Design review of a nanobody against a Streptomyces threonine synthase

Target sequence, possibly a single domain of the enzyme: MDREDRIAEREQYGSLGTEVVCRVCGFHGGTYWHEGKPTELRCTCCGAESGIDDLAIPGDWHSVEDIRALRGYWAVQGGLWRLPEARPRDWDILKQFGNLPAEWR

Starting nanobody, 125 residues: QVQLVESGGGLVQAGGSLRLACIASGRTSSPFATAWFRQAPGKEREFVAAIRWVNGRTYYGESVKGRFTISRDNAKNTVYLQMNRLKPEDTAVYFCAAETFIPGRLDREEDYDFWGQGTQVTVSS

In silico complex, binder last:
Amino acid sequence: MDREDRIAEREQYGSLGTEVVCRVCGFHGGTYWHEGKPTELRCTCCGAESGIDDLAIPGDWHSVEDIRALRGYWAVQGGLWRLPEARPRDWDILKQFGNLPAEWR
Amino acid sequence: QVQLVESGGGLVQAGGSLRLACIASGRTSSPFATAWFRQAPGKEREFVAAIRWVNGRTYYGESVKGRFTISRDNAKNTVYLQMNRLKPEDTAVYFCAAETFIPGRLDREEDYDFWGQGTQVTVSS
Repeated sequence: MDREDRIAEREQYGSLGTEVVCRVCGFHGGTYWHEGKPTELRCTCCGAESGIDDLAIPGDWHSVEDIRALRGYWAVQGGLWRLPEARPRDWDILKQFGNLPAEWR
Repeated sequence: QVQLVESGGGLVQAGGSLRLACIASGRTSSPFATAWFRQAPGKEREFVAAIRWVNGRTYYGESVKGRFTISRDNAKNTVYLQMNRLKPEDTAVYFCAAETFIPGRLDREEDYDFWGQGTQVTVSS
């Protein structure tokens, strides 16, 4: 199953709400998902792109595993910002992880 | 800084095989993705294949799917491109590239931070 097929399948089974928190790093950087569809926004913090790096079905443990691996890899590399200009002055990576909804943790 | 060196290029008959290697040196951190691109004379650079280091997932351009395989050897800090059933149309300079942030799409050459100098692959009739 290629990437386009995976996106279509997940849109069928994914959330119908609006997501403003990056599923990977927890940053409130804009709208990442709207009405179950990715917006293609690339996170200014960790670099994850909506619809590509964050594909998962809520509640499906196997599909969320890829997101957790990316988060861990990014954190181990130092949690560096893709666009440092967007980093809040009082930024704290642990506070940011606290933004993650339970289904993406 | 990461430095990338390609090897394994050369002349091969149509239908033959070659194995390219991309060896990374320099900084200790692994990249998030390593990719191969190619450029034939007079043509724009074309995405060939990529691998994500975190989980080993692989991605291929349509023209090479089923014939080329990208793989990695973490211990040697090396990425390979196995090229089978080569065609004259595969003749090009092959470049490896690396990306150091979560990559998004893997087929956008402008997203890769580091590039090798390229290795020539020539496929004769």

The site on the target combined a largely hydrophobic helical surface (Ala69, Leu70, Tyr73 and Trp74, flanked by Asp66 and Gln77) with loops running from Arg42 to Asp53 and from Leu80 to Arg82. The nanobody's CDR1 and CDR2 mainly faced the helical surface, while CDR3 lay along the loops. Residues are numbered sequentially along each chain, not by an antibody scheme. All structures and binding effects described here were computed, and none was measured in a laboratory.

Trial 1 made two CDR3 edits to the starting design, the current lead at that point: Phe101Lys and Gly104Thr. Phe101 had packed against the target's Leu80, Trp81 and Arg82, and the Gly104 backbone had hydrogen-bonded to its Asp53. Computed binding went down sharply. The variant could not be placed on the target with confidence. A charge beside Arg82 or added bulk at 104 could have been responsible.

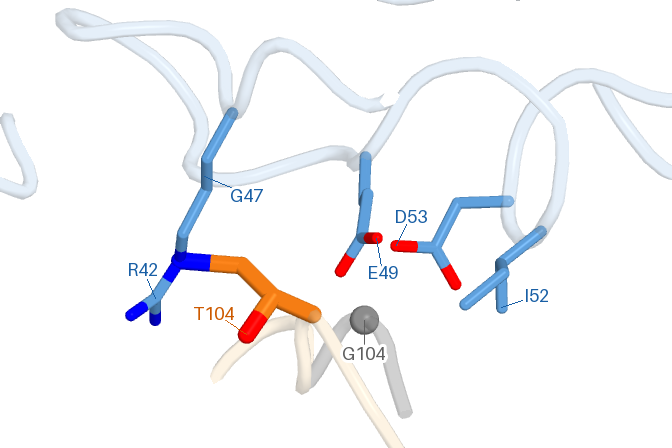
Gly104Thr near the target's Arg42, Glu49 and Asp53, with the old residue gray, the new one orange and target residues blue. Dashes in these pictures mark polar contacts in a single prediction; a bond that most other predictions lack is treated as absent in the text.

Trial 2 paired Gly104Thr with Phe101Leu, changing the same contacts. Predicted binding was weaker, and again no reliable bound structure emerged. The smaller loss suggested that position 101 tolerated a hydrophobic side chain better than lysine, although the cost of threonine itself was never isolated.

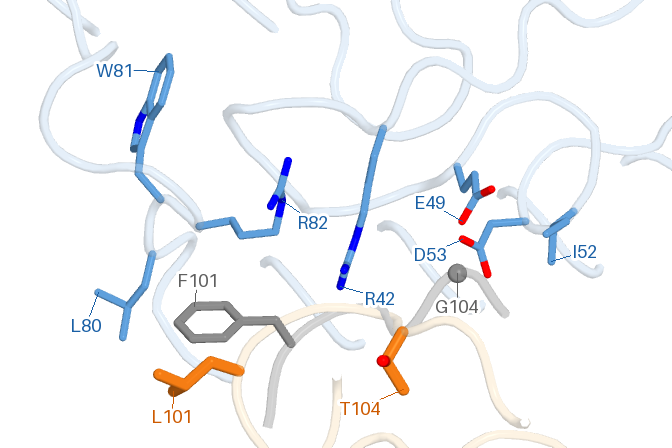
Phe101Leu and Gly104Thr laid onto the earlier design's pose, with the target's Asp53, Leu80, Trp81 and Arg82.

Trial 3 tested Ser30His in CDR1, where the serine backbone had hydrogen-bonded to the target's Tyr73. Computed binding was essentially unchanged. The histidine backbone bonded to both Tyr73 and Gln77, but such bonds need no particular side chain, which may explain the indifference. The starting design remained the current lead.

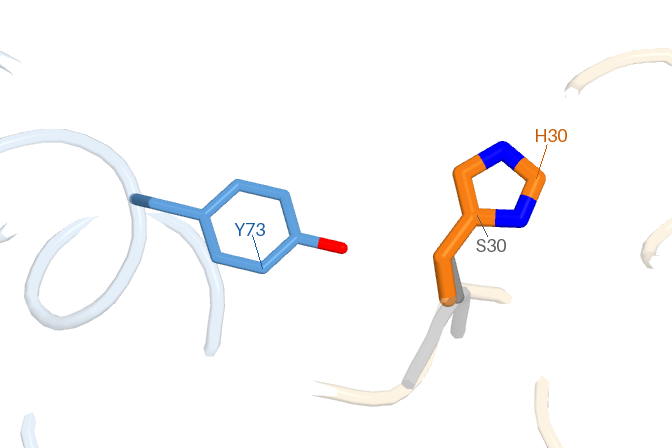
Ser30His beside the target's Tyr73.

Trial 4 combined Pro103Gln and Gly104Arg. The proline had only grazed the target's Arg42 and Asp53, next to the glycine's backbone bond to Asp53. The pair was predicted to impair binding severely. The bound arrangement became uncertain, perhaps because proline and glycine both help set a loop's shape.

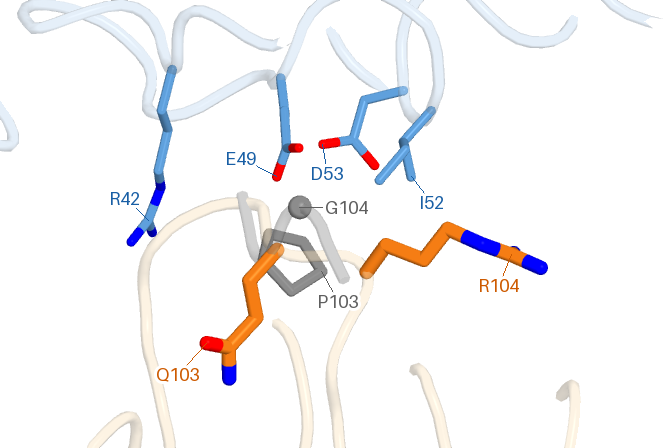
Pro103Gln and Gly104Arg with the target's Arg42, Glu49, Ile52 and Asp53.

Trial 5 made the CDR2 edit Arg52Gln, replacing a residue that formed a salt bridge with the target's Asp53. Computed binding went up, and this variant became the current lead. Gln52 only brushed Asp53 and Leu70, and the binder's Phe32 lost its packing on Gln77, so the contacts did not explain the gain. Possibly the salt bridge had not repaid the cost of confining a long, charged side chain near a hydrophobic surface.

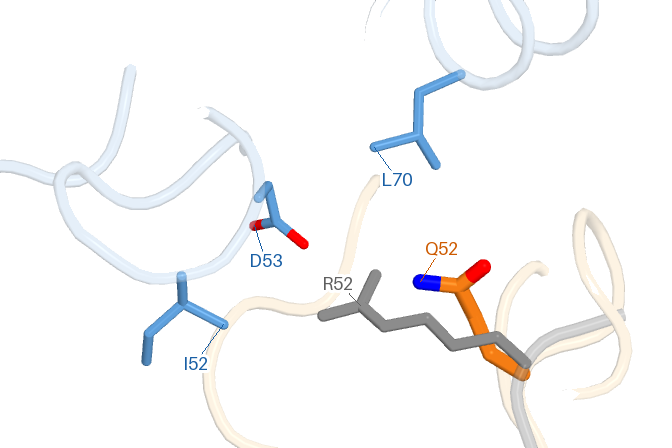
Arg52Gln with the target's Ile52, Asp53 and Leu70.

Trial 6 tried Ser30Thr. In the current lead, the serine made only glancing contact with the target's Tyr73 and Gln77. Predicted binding held level, and the edit was not kept. Threonine touched the same residues just as lightly, so its extra methyl group apparently found little to pack against.

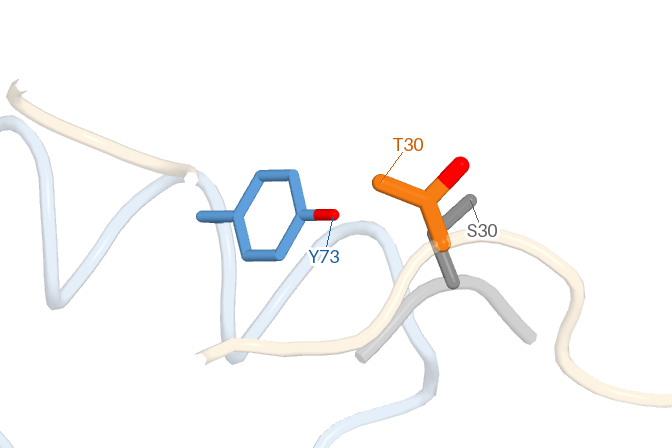
Ser30Thr beside the target's Tyr73.

Trial 7 introduced Ser29Asp, where the serine had hydrogen-bonded to and packed against the target's Gln77. The edit was expected neither to help nor to hurt, and it was left out. Aspartate kept only a faint contact with Gln77, suggesting that the serine's bond had been worth little.

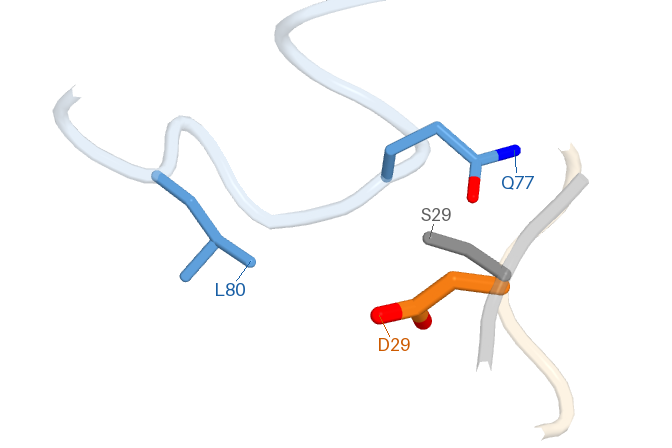
Ser29Asp with the target's Gln77 and Leu80.

Trial 8 was Val54Arg, at a CDR2 residue packed against the target's Ala69, Leu70 and Tyr73. Computed binding went down, so valine stayed. Arginine still lay against Leu70 and Tyr73 but lost Ala69, while the binder's Phe32 regained Gln77. A compact hydrophobic side chain probably fitted this helical patch better than a long, charged one.

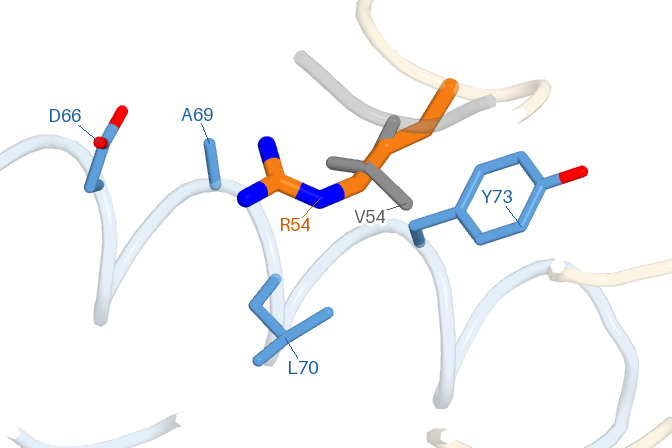
Val54Arg with the target's Asp66, Ala69, Leu70 and Tyr73.

Trial 9 reversed a charge with Arg57Asp. The arginine had formed a salt bridge with the target's Asp66 while sitting close to its like-charged Arg6. Predicted binding stayed about the same, and the current lead stood. Asp57 packed against the target's Arg3, which also gained a hydrogen bond to the binder's Gly104 backbone. Losing an attraction and a repulsion together may have been an even trade.

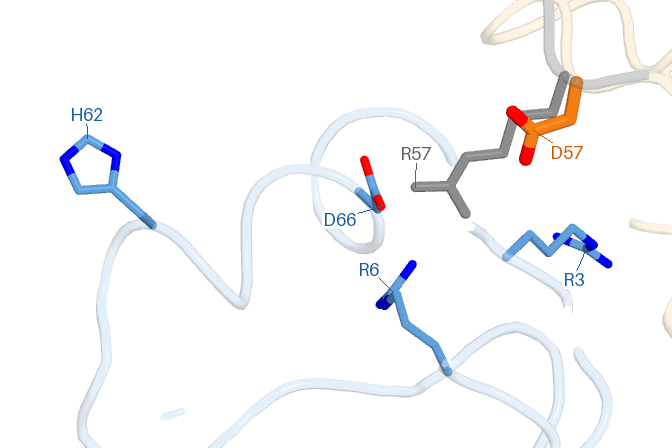
Arg57Asp with the target's Arg3, Arg6, His62 and Asp66.

Trial 10 made Gly104Arg alone, at the residue whose backbone bonded to the target's Asp53. Predicted binding was far weaker. No dependable complex was obtained, even though the nearby Glu49 and Asp53 might seem to invite a positive charge. The loop probably had no room for the side chain, or needed backbone angles that glycine adopts most easily. This edit could also have accounted for the loss in trial 4.

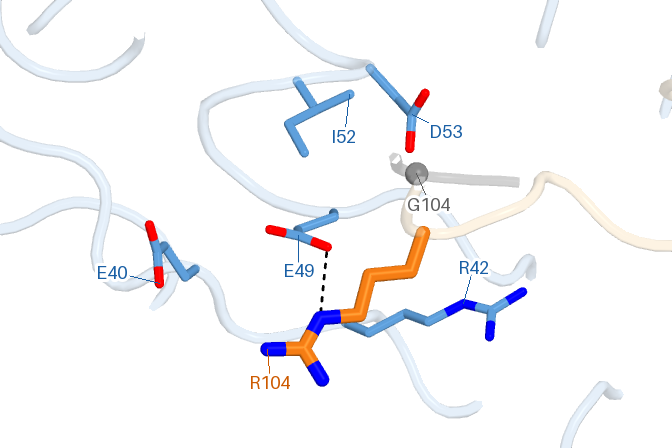
Gly104Arg with the target's Glu40, Arg42, Glu49, Ile52 and Asp53.

Trial 11 tested Phe101Met, where the aromatic ring had rested on the target's Leu80, Trp81 and Arg82. The edit was predicted to improve binding and joined Arg52Gln in the current lead. Methionine kept those partners and also reached Cys46, while the binder's Phe32 gained packing on Leu70. A flexible hydrophobic chain likely followed this surface more closely than a rigid ring. Leucine and lysine had been tried only alongside Gly104Thr, so they offered no clean comparison.

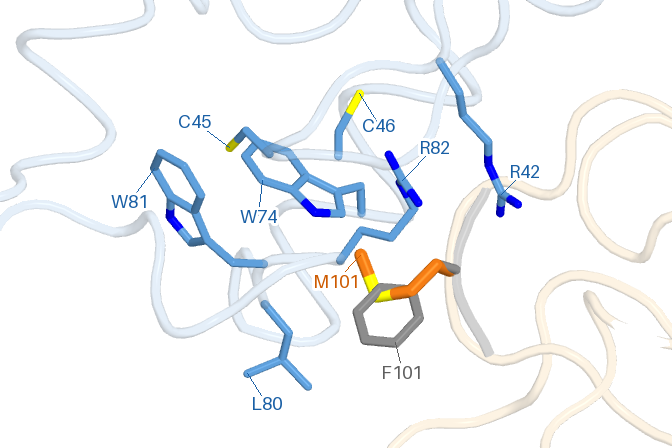
Phe101Met with the target's Cys46, Leu80, Trp81 and Arg82.

Trial 12 repeated Gly104Arg with Met101 in place, the glycine backbone still bonded to the target's Asp53. Computed binding dropped steeply, and the glycine was retained. The variant again lacked a trustworthy bound structure, so the new packing at 101 had apparently not relaxed the constraint at 104.

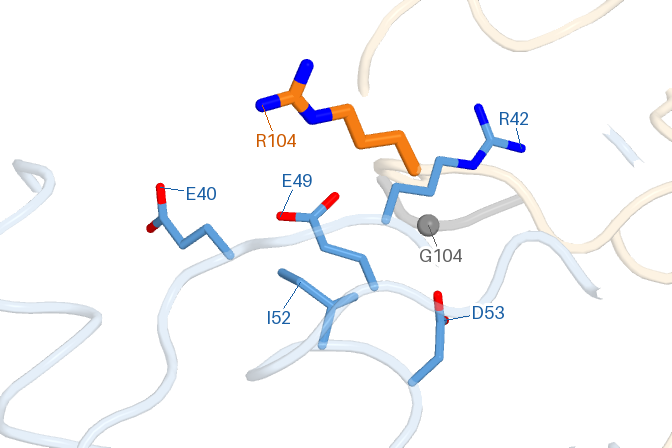
Gly104Arg in the Met101 design, with the target's Arg42, Glu49 and Asp53.

Trial 13 returned to Ser30His, with the serine backbone now hydrogen-bonded to the target's Gln77. Predicted binding hardly moved, and the edit was set aside. Histidine lost that bond and only skimmed Tyr73 and Gln77, another sign that this position contributed little.

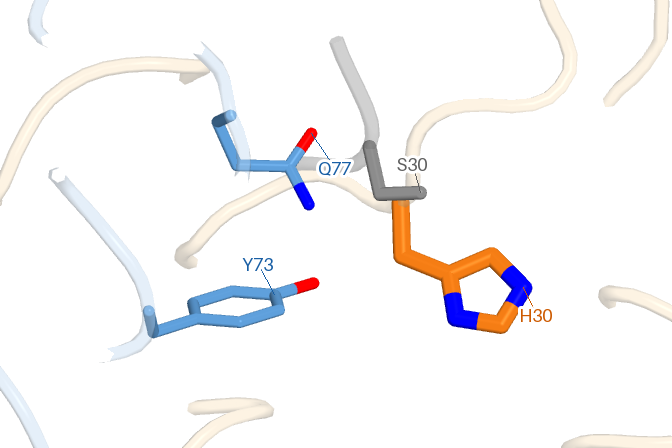
Ser30His with the target's Tyr73 and Gln77.

Trial 14 combined Ser30His with Trp53Leu in CDR2. Ser30 had its backbone bond to the target's Gln77, whereas the binder's Trp53 had no persistent contact with the target. Predicted binding was stronger, and both edits entered the current lead. His30 kept the bond, Leu53 stayed clear of the target, and the binder's Pro31 lost its backbone bond to Tyr73. Because Ser30His alone had been neutral on the same design, the gain pointed to Trp53Leu, by itself or together with the histidine. The contacts offered no explanation, though a smaller residue may have let neighbouring loops settle differently.

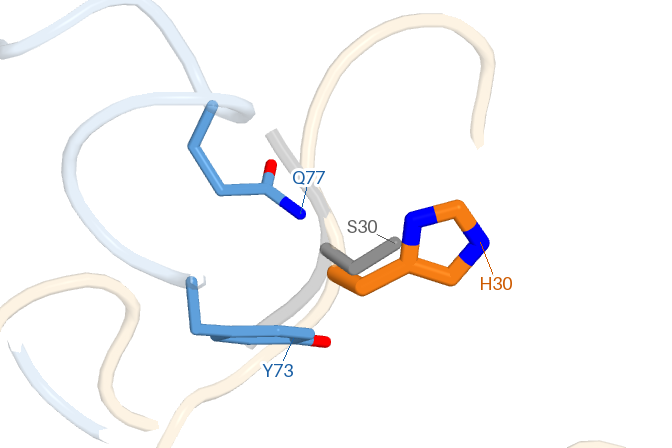
Ser30His, from the variant that also carried Trp53Leu, with the target's Tyr73 and Gln77.

Trial 15 made the edit Arg57Glu, at a residue that by then had no lasting contact with the target. It was expected to hurt binding and was dropped. Yet Glu57 formed salt bridges with the target's Arg3 and Arg6, and Arg3 also packed against Glu57 and the binder's Leu106 and bonded to the Gly104 backbone. These additions did not account for the loss. As with aspartate earlier, engaging Arg3 brought no predicted benefit, perhaps because exposed charges are already well satisfied by water.

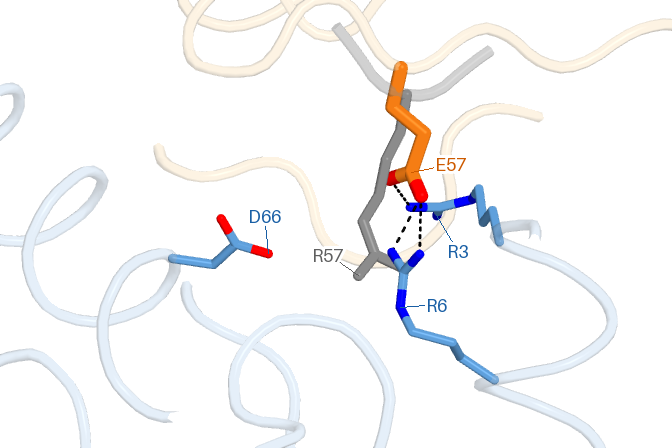
Arg57Glu with the target's Arg3, Arg6 and Asp66.

Trial 16 paired Val54Tyr with Arg105His. Val54 had packed on the target's Ala69, Leu70 and Tyr73, while Arg105 had packed on Ile52 and bonded through its backbone to Glu49. Computed binding went down by a wide margin. Tyr54 lost Ala69, as arginine had, and His105 kept Ile52 but lost the Glu49 bond. The binder's Glu99 also lost its salt bridge to Arg42, although Pro31 regained its bond to Tyr73 and Arg108 no longer sat close to the like-charged Arg42. CDR3 may have shifted, but the loss could not be assigned to either edit.

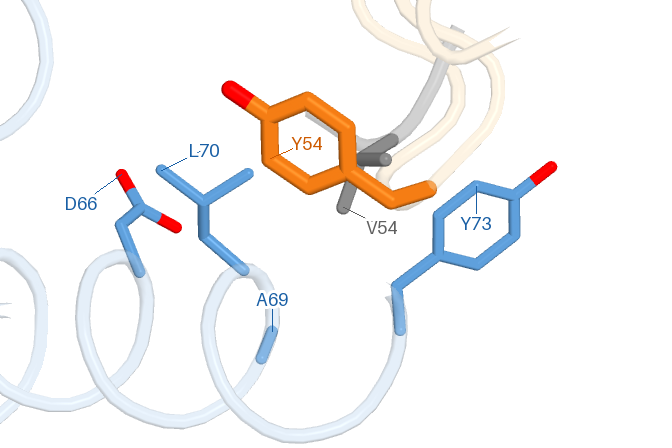
Val54Tyr with the target's Asp66, Ala69, Leu70 and Tyr73.

The best design overall came from trial 14 and carried Ser30His, Arg52Gln, Trp53Leu and Phe101Met. Its predicted binding was far stronger than that of the starting design, and its interface was modelled with confidence.

Final sequence: QVQLVESGGGLVQAGGSLRLACIASGRTSHPFATAWFRQAPGKEREFVAAIQLVNGRTYYGESVKGRFTISRDNAKNTVYLQMNRLKPEDTAVYFCAAETMIPGRLDREEDYDFWGQGTQVTVSS

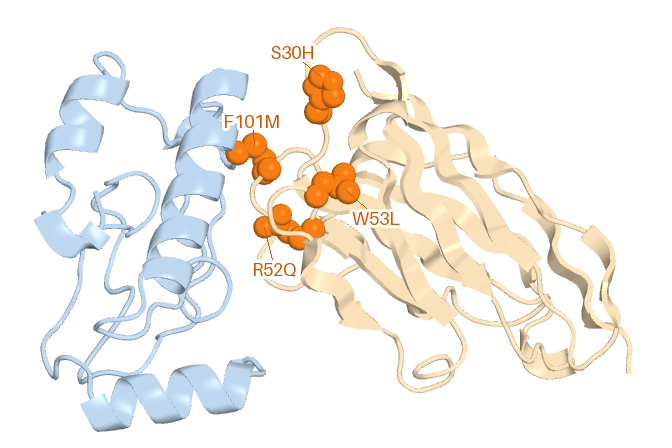
The final complex, with the target pale blue, the binder pale orange and the side chains that differ from the start as orange spheres.

Against this target, the predictions favored a CDR3 that combined hydrophobic packing with backbone hydrogen bonds. The binder's Met101 supplied a flexible hydrophobic chain against the target's Cys46, Leu80, Trp81 and Arg82. Ile102, never varied, packed across Cys46 to Ala48, Asp53, Leu70 and Trp74. The backbone from 102 to 105 bonded to the target's Arg42, Cys46, Asp53 and Glu49. Around it, the binder's acidic Glu99 and Asp111 paired with Arg42, and its basic Arg108 with Glu49, though none of these was tested by an edit. On the helical surface, aromatic Phe32, also unvaried, covered Leu70, Tyr73 and Trp74, and compact Val54 reached Ala69.

The predictions also favored neutral glutamine over arginine at binder position 52, and leucine at 53 in the company of His30, while positions 29 and 30 tolerated the single edits tried. They argued most strongly against replacing Gly104, and also against large side chains at 54 and against acids at 57 as a way to engage the target's Arg3 and Arg6. Additional salt bridges were a poor guide to stronger predicted binding.